Side-chain replacements in a minibinder against a DUF6566 domain-containing protein

The target is a DUF6566 domain-containing protein, or one domain of it: MQNQQEAQVRDPYRGHEIRVWARRNDSGAWRDEVQVYVGGERIELVVPAADGPDWMTENEALLAGVERGRYMVDKRIDDD

The starting binder has this sequence: PMTLKELALKIIEEALEFLKENSPSDAHKEFREKLEELKKEIEEEEDIDEDLAKAVRLWYKSMFKHWFEQQQ

Folding the sequences together gives this model.
């Protein structure tokens, strides 16, 4: 059985699960990647480009990803 | 995989270690004490609310961004 890349952070939030990875780009900066799940299935959310500069550390990127994920979940719920 | 609580605690611990290595005097004693208080608040919470997590991130980003800008 092949291992898939596991999320580095999983954050249960308002009936959703936010999964976050930190990825290093070619310039050496850190970038968050965020996926949102409901009932074990990935849902598509419009995720705007990250504001501001590239992240300097892996953990900073991970925390930023959770924050962005929670924001998108809030918007999904509130825009309903 | 880490939870948000575990991640926040890890970030605070890294900041405390950074201060110990880069500010060995008491120059940042109040700063360290505030971090220790924040750590306690997070440890006591069963779940971290959005405002607390955001405060940890903004503080952490401000400290490291300032540090790296000085090295440019």
């Amino acid at each position: 059985m092949q291992n898939q890349q596991e999320a580095q952070v999983r954050d249960p939030y308002r009936g959703h699960e936010i999964r976050v990875w930190a990825r290093r780009n070619d310039s050496g900066a850190w970038r968050d990647e965020v996926q949102v799940y409901v009932g074990g299935e990935r849902i598509e959310l419009v995720v705007p480009a990250a504001d501001g500069p590239d992240w300097m550390t892996e953990n900073e990127a991970l925390l930023a990803g959770v924050e962005r994920g929670r924001y998108m979940v809030d918007k999904r719920i509130d825009d309903d | 995989p880490m939870t948000l609580k575990e991640l926040a605690l890890k970030i605070i611990e890294e900041a405390l270690e950074f201060l110990k290595e880069n500010s060995p005097s008491d120059a940042h004693k109040e700063f360290r004490e505030k971090l220790e208080e924040l750590k306690k608040e997070i440890e006591e919470e069963e779940d971290i609310d959005e405002d607390l997590a955001k405060a940890v991130r903004l503080w952490y980003k401000s400290m490291f961004k300032h540090w790296f800008e000085q090295q440019q």

Every structure and outcome here reflects how a prediction model sees the interface, and none comes from a laboratory measurement.

The first mutant combines P1→S and K61→R and is a better predicted binder than the starting design. At the binder's N-terminus, proline rests against target R10, whereas serine makes a backbone hydrogen bond to target E6 and lies against Q8 and V9. In binder helix 3, K61 touches target W55 and E60; arginine keeps W55, reaches P53 and forms a salt bridge with E60. Either replacement could account for the gain. Both pass into the parent, the best design so far, on which each new mutant is built and against which it is judged.

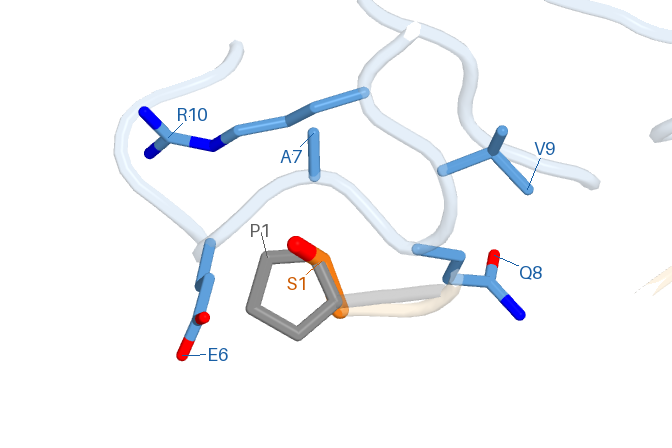
P1→S beside target E6, A7, Q8, V9 and R10, with the old side chain gray, the new one orange and target residues blue. Each close-up shows one of several predicted models, with close polar atoms joined by dashes; only those that persist from model to model count as bonds in the text.

S1→D comes out behind in the prediction. Aspartate forms a salt bridge with target R10 but gives up serine's contacts with target E6, Q8 and V9. A charge pair at the end of the chain seems to be worth less than lying along this stretch of the target, and S1 stays.

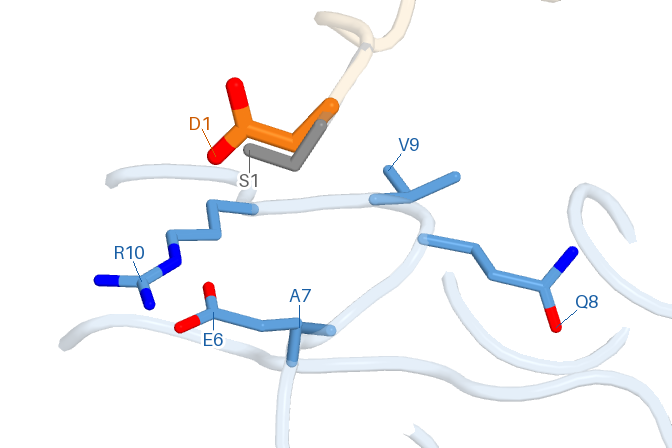
S1→D with target residues E6 through R10.

D49→S, in the loop before binder helix 3, is predicted to be advantageous and is kept. Neither side chain has a lasting contact with the target, and binder R61 loses its packing against target W55, so the contacts do not explain the gain. Less charge in this acidic stretch of the binder may help indirectly.

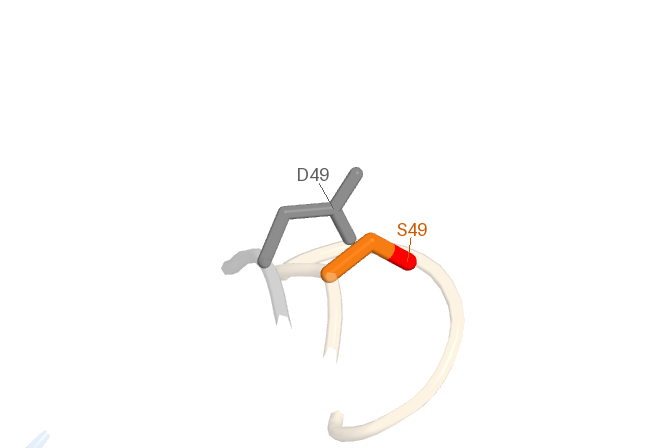
D49→S, with no target residue near enough to draw.

With I11→V in helix 1, the mutant comes out ahead and becomes the parent. Valine is a methylene smaller than isoleucine but meets the same target residues, N59 and L63. Elsewhere, binder K54 comes to rest against target E67. The smaller branched side chain may let the helices settle more comfortably on the target.

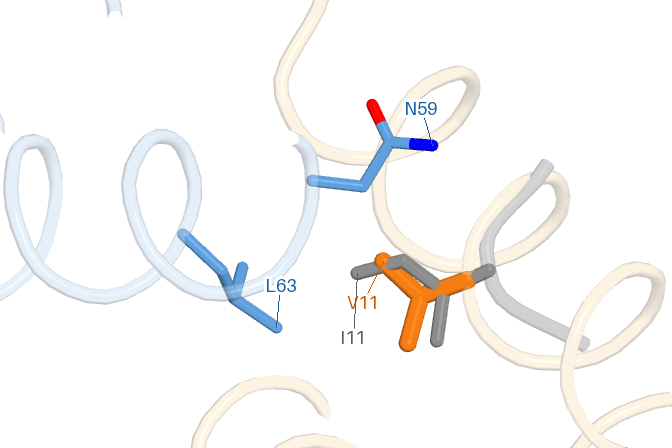
I11→V next to target N59 and L63.

The pair A8→L and F64→Y is predicted to destabilize the complex and is dropped. In helix 1, leucine reaches target L63 where alanine has no stable contact. In helix 3, phenylalanine lies against target M56 and T57, while tyrosine keeps only M56. Binder R57 also gains packing with target E67, so added contacts are no guarantee of improvement. Crowding by leucine or a poorly placed tyrosine hydroxyl could be responsible.

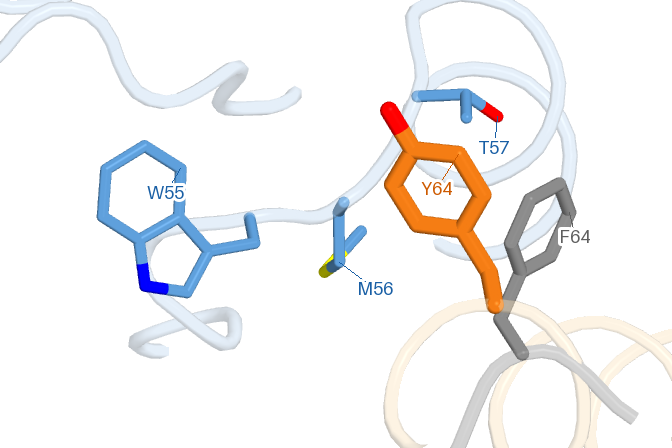
F64→Y near target W55, M56 and T57.

E50→S, K54→R and F68→E, all in helix 3, together give a better predicted binder and are carried forward. E50 holds a negative charge near target D74; serine removes that likely repulsion and hydrogen-bonds to target R70, as the backbone of binder I48 now does too. R54 lies against target E67 as lysine does, and binder R57 gains packing there. In exchange, E68 gives up phenylalanine's contact with target M56, and binder Y60 and R61 lose packing with target T57 and E60, respectively. The changes around R70 are a plausible source of the gain, though no replacement is tested alone.

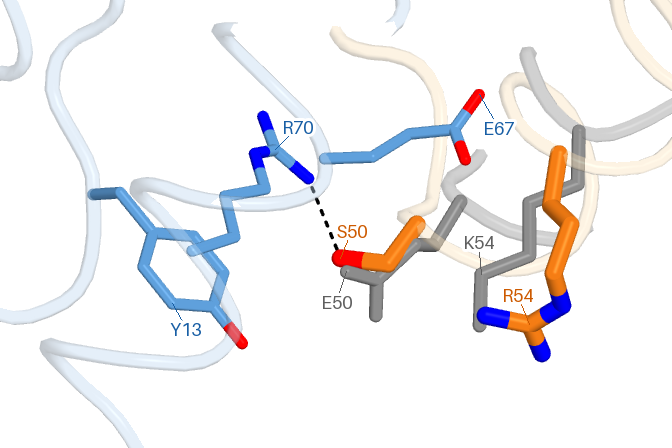
E50→S and K54→R with target Y13, E67 and R70.

I48→P makes a poorer predicted binder, so isoleucine stays. With proline in this loop, the backbone hydrogen bond to target R70 gives way to a glancing contact. Farther off, binder M2 loses its backbone pairing with target Q8 and R10 and its packing against V9. New contacts from binder L4, K10 and E14 to target R70, N59 and T57 do not compensate. Proline's constrained backbone may shift how the whole binder sits.

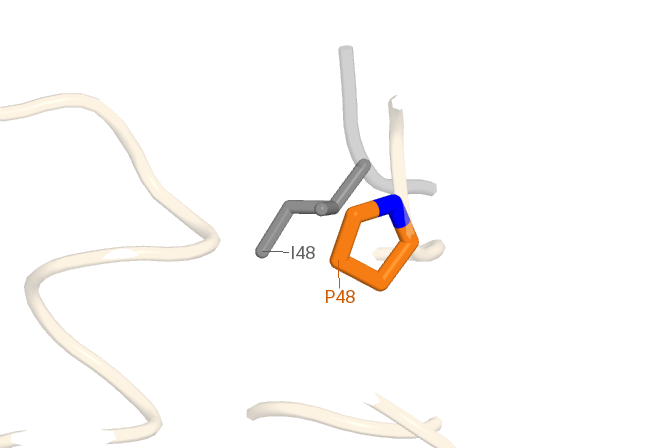
I48→P, with no target residue within drawing distance.

T3→E, just before helix 1, is predicted to be damaging and is not kept. Threonine only brushes target V9 and R10, and glutamate finds no stable partner despite the nearby arginine. Binder M2 also loses its packing with target V9 and its backbone bond to R10. As with aspartate at position 1, an acid here appears to disturb the fit along the target strand.

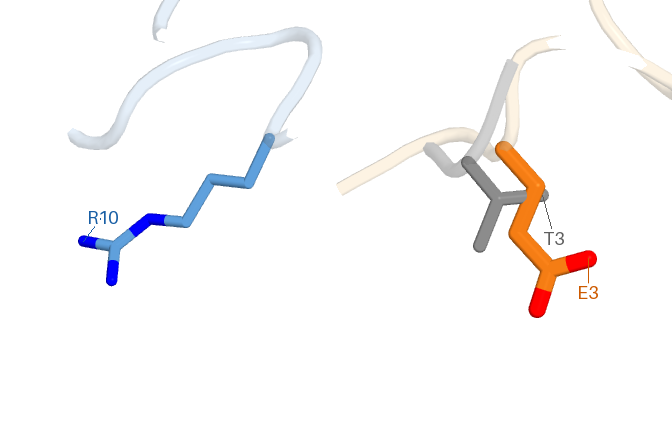
T3→E beside target R10.

L4→D falls far behind the parent in the prediction and is discarded. Leucine, at the start of helix 1, sits against target V66; with aspartate, the binder can no longer be placed reliably on the target. There are no new contacts to interpret, but burying a charge against a hydrophobic surface is expected to be costly.

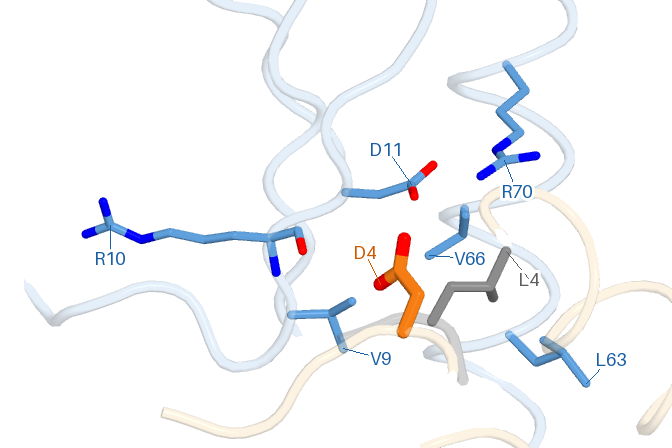
L4→D laid onto the parent's pose, with target V9, R10, D11, L63, V66 and R70.

R61→W is predicted to be tolerated, with no clear gain, and the parent is unchanged. In this parent, the helix 3 arginine leans on target W55. Tryptophan touches both W55 and P53, while binder S1 loses contact with target V9. The larger aromatic surface seems to bring no net benefit.

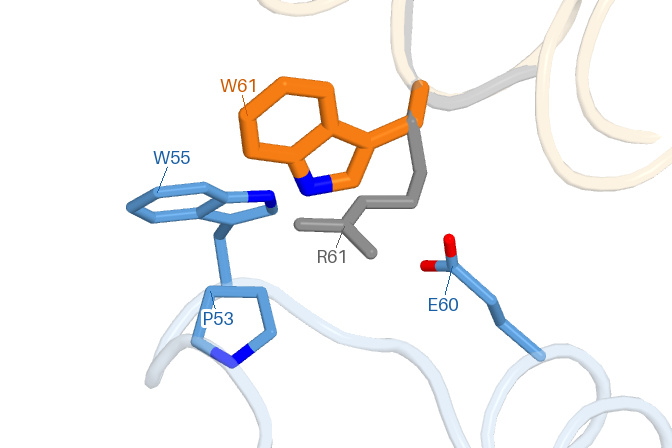
R61→W with target P53, W55 and E60.

The loop replacement S49→P comes out level in the prediction and is not adopted. Both residues merely graze target R70, and the loss of packing from binder S1 to target V9 and from binder R57 to target E67 has no evident cost. Proline is thus accepted here, unlike at position 48, perhaps because position 49 has no backbone bond to the target to lose.

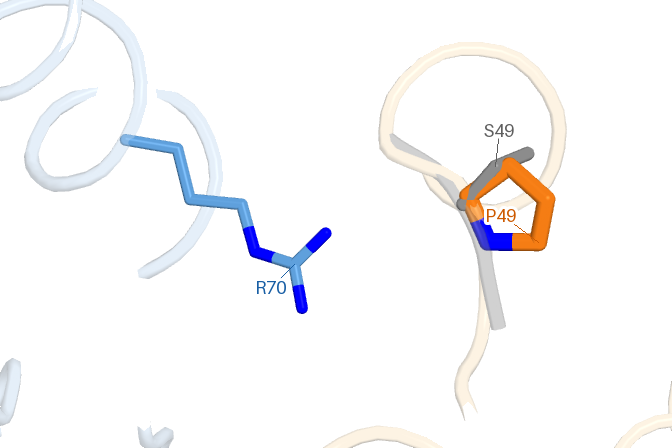
S49→P near target R70.

R61→I leaves predicted binding about the same, and arginine remains. Isoleucine rests against target W55 just as arginine does. Since charged, aromatic and aliphatic side chains fare alike in this parent, a positive charge at position 61 appears unnecessary.

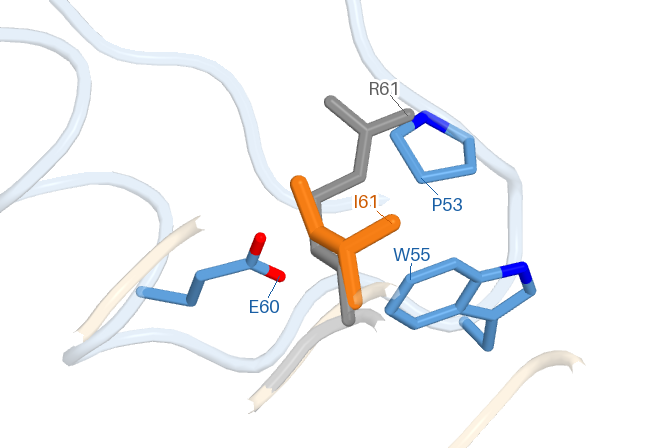
R61→I alongside target P53, W55 and E60.

I48→V is also neutral in the prediction and is not carried forward. Valine preserves the backbone hydrogen bond to target R70, although binder S1 slips off target V9. Taken with the proline result, this suggests that the backbone at position 48 matters more than the exact size of the side chain.

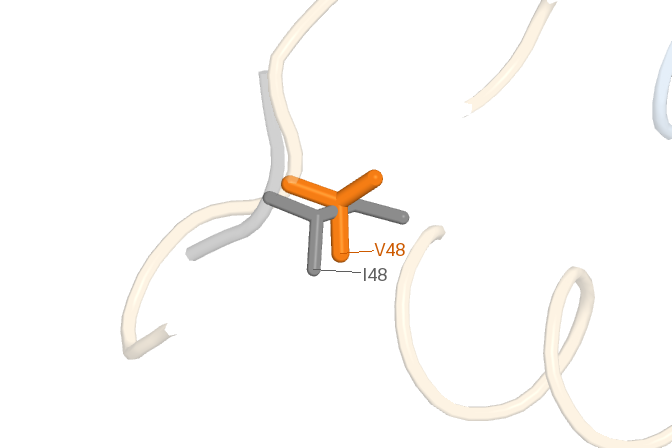
I48→V, with no target residue close enough to show.

Combining L7→A with R57→W yields a poorer predicted binder, and neither is retained. In helix 1, leucine touches target N59, L62 and L63, and alanine holds none of them. In helix 3, arginine stretches across target E60, L63, A64 and E67, with a salt bridge to E67, whereas tryptophan meets only L63. Binder R54 picks up a salt bridge to target E67, and binder K10 and Y60 gain contacts with target N59 and T57, but this is not enough. Either the lost hydrophobic packing or the lost polar reach could explain the result.

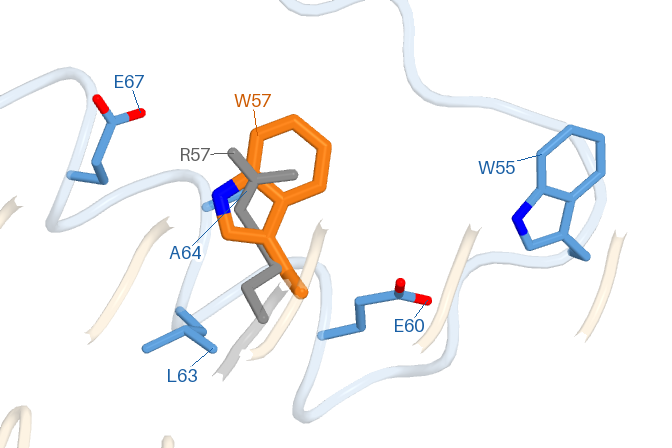
R57→W among target W55, E60, L63, A64 and E67.

L4→A is predicted to be tolerated, though without a gain, so the parent keeps leucine. Alanine trades packing against target V66 for faint contact with target D11, V66 and R70, and binder R57 loses its contact with target L63. Leucine's bulk therefore looks dispensable, and the large penalty for aspartate probably comes from introducing an acid.

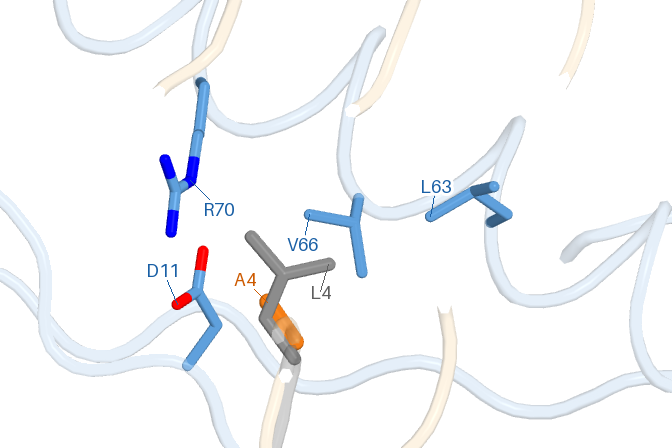
L4→A with target D11, L63, V66 and R70.

L4→D together with I48→D is predicted to destabilize the complex severely and is rejected. In the parent, L4 lies against target V66 and the I48 backbone bonds to target R70; the mutant has no trustworthy modelled pose. Because L4→D alone is already highly damaging, this says little about aspartate at position 48.

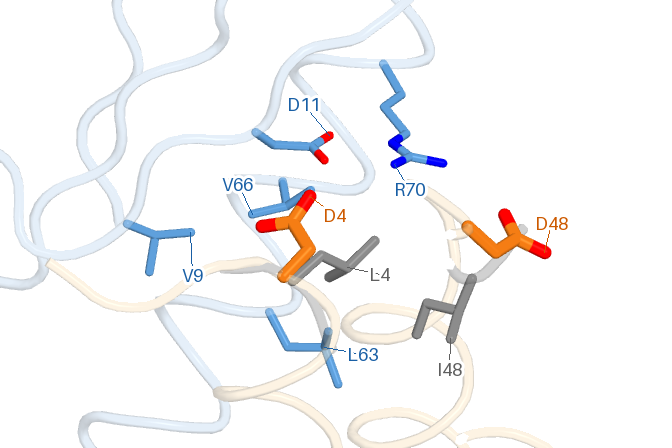
L4→D and I48→D laid onto the parent's pose, with target V9, D11, L63, V66 and R70.

A mutant carrying A53→D, R54→Y and V56→L in helix 3 is a far poorer predicted binder, and the parent stands. Position 53 skims target L63 and E67 before and after, and position 56 keeps its contact with L63. Tyrosine makes only marginal contact with target E67, where arginine packs, and binder S50 loses its hydrogen bond to target R70. These modest changes do not fully explain so large a drop. Adding an acid near E67 while removing a positive charge may contribute, but the replacements cannot be separated.

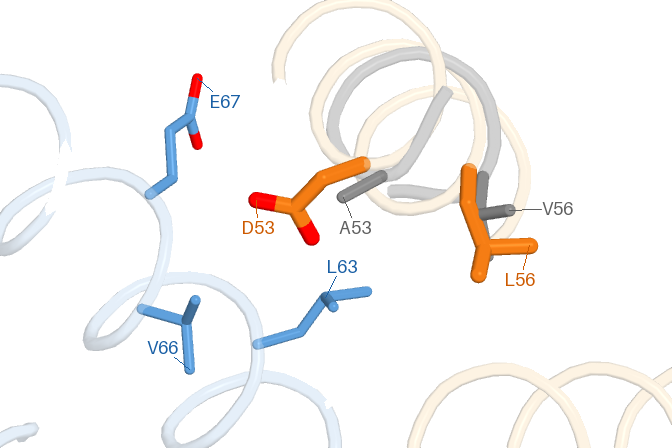
V56→L and A53→D near target L63, V66 and E67.

L7→V, K10→A, R57→H and Y60→F are together predicted to stabilize the complex, and all are kept. In helix 1, V7 retains target L62 and L63 and exchanges N59 for V9, while A10 settles against target N59, which lysine only brushes. In helix 3, H57 keeps arginine's packing partners, adds target W55, and replaces the salt bridge with hydrogen bonds to target E60 and E67. F60 keeps tyrosine's contact with target E60 and adds M56. Binder R54 switches from packing to a salt bridge with target E67, and binder S1 and V56 lose contact with target V9 and L63, respectively. Unlike alanine and tryptophan at positions 7 and 57, valine and histidine preserve both hydrophobic and polar contacts. That may explain the difference, although no single replacement can be credited.

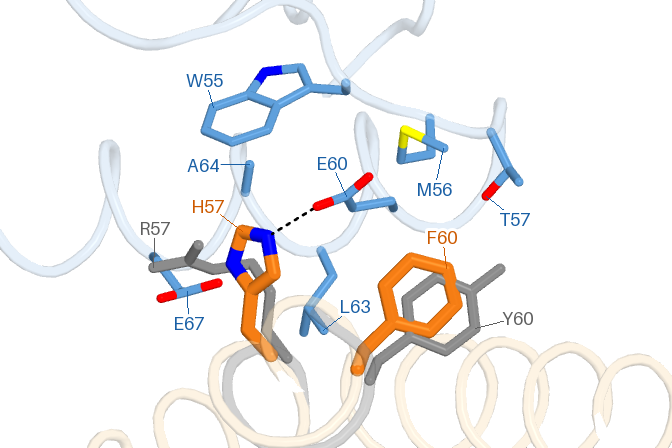
R57→H and Y60→F with target W55, M56, T57, E60, L63, A64 and E67.

This mutant is the best design overall, a far better predicted binder than the start, with a confidently modelled interface. It carries P1→S, L7→V, K10→A, I11→V, D49→S, E50→S, K54→R, R57→H, Y60→F, K61→R and F68→E.

Its sequence is: SMTLKEVALAVIEEALEFLKENSPSDAHKEFREKLEELKKEIEEEEDISSDLARAVHLWFRSMFKHWEEQQQ

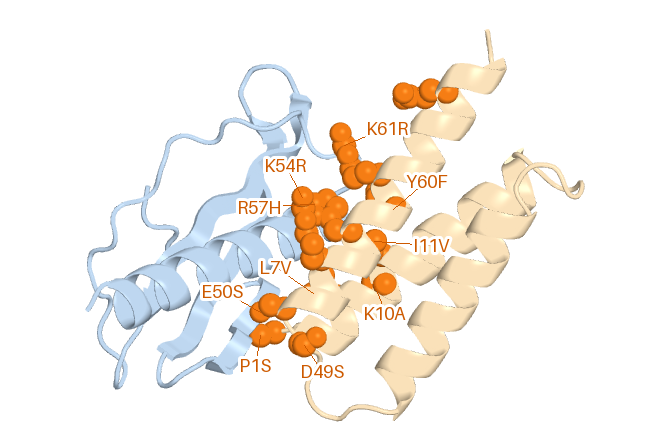
The whole final complex, with the target pale blue, the binder pale orange and side chains that differ from the start as orange spheres.

The predictions favor a binder whose N-terminus lies along the target strand, with serine at position 1 and the M2 backbone paired to target Q8 and R10. Helix 1 does best with modest nonpolar side chains at positions 4, 7 and 11, covering target V9, L62, L63 and V66, while binder E14 hydrogen-bonds to target T57 and N59. Near target R70 and D74, the favored arrangement is a backbone hydrogen bond from binder position 48 and a small, neutral, polar residue at 50. Helix 3 meets target E60 and E67 with basic or hydrogen-bonding side chains, notably R54 and H57, and covers target M56 with F60 and F64. Several of these preferences rest on combined replacements, and binder positions 49 and 61 allow some variety.

Above all, the predictions argue against aspartate at binder position 4 and against the combination of D53, Y54 and L56. They also disfavor acids at binder positions 1, 3 and 49, proline at 48, L8 with Y64, and A7 with W57. Larger side chains bring no dependable predicted gain on this target; compact ones that preserve the backbone bonds and suit the local charge tend to fare better.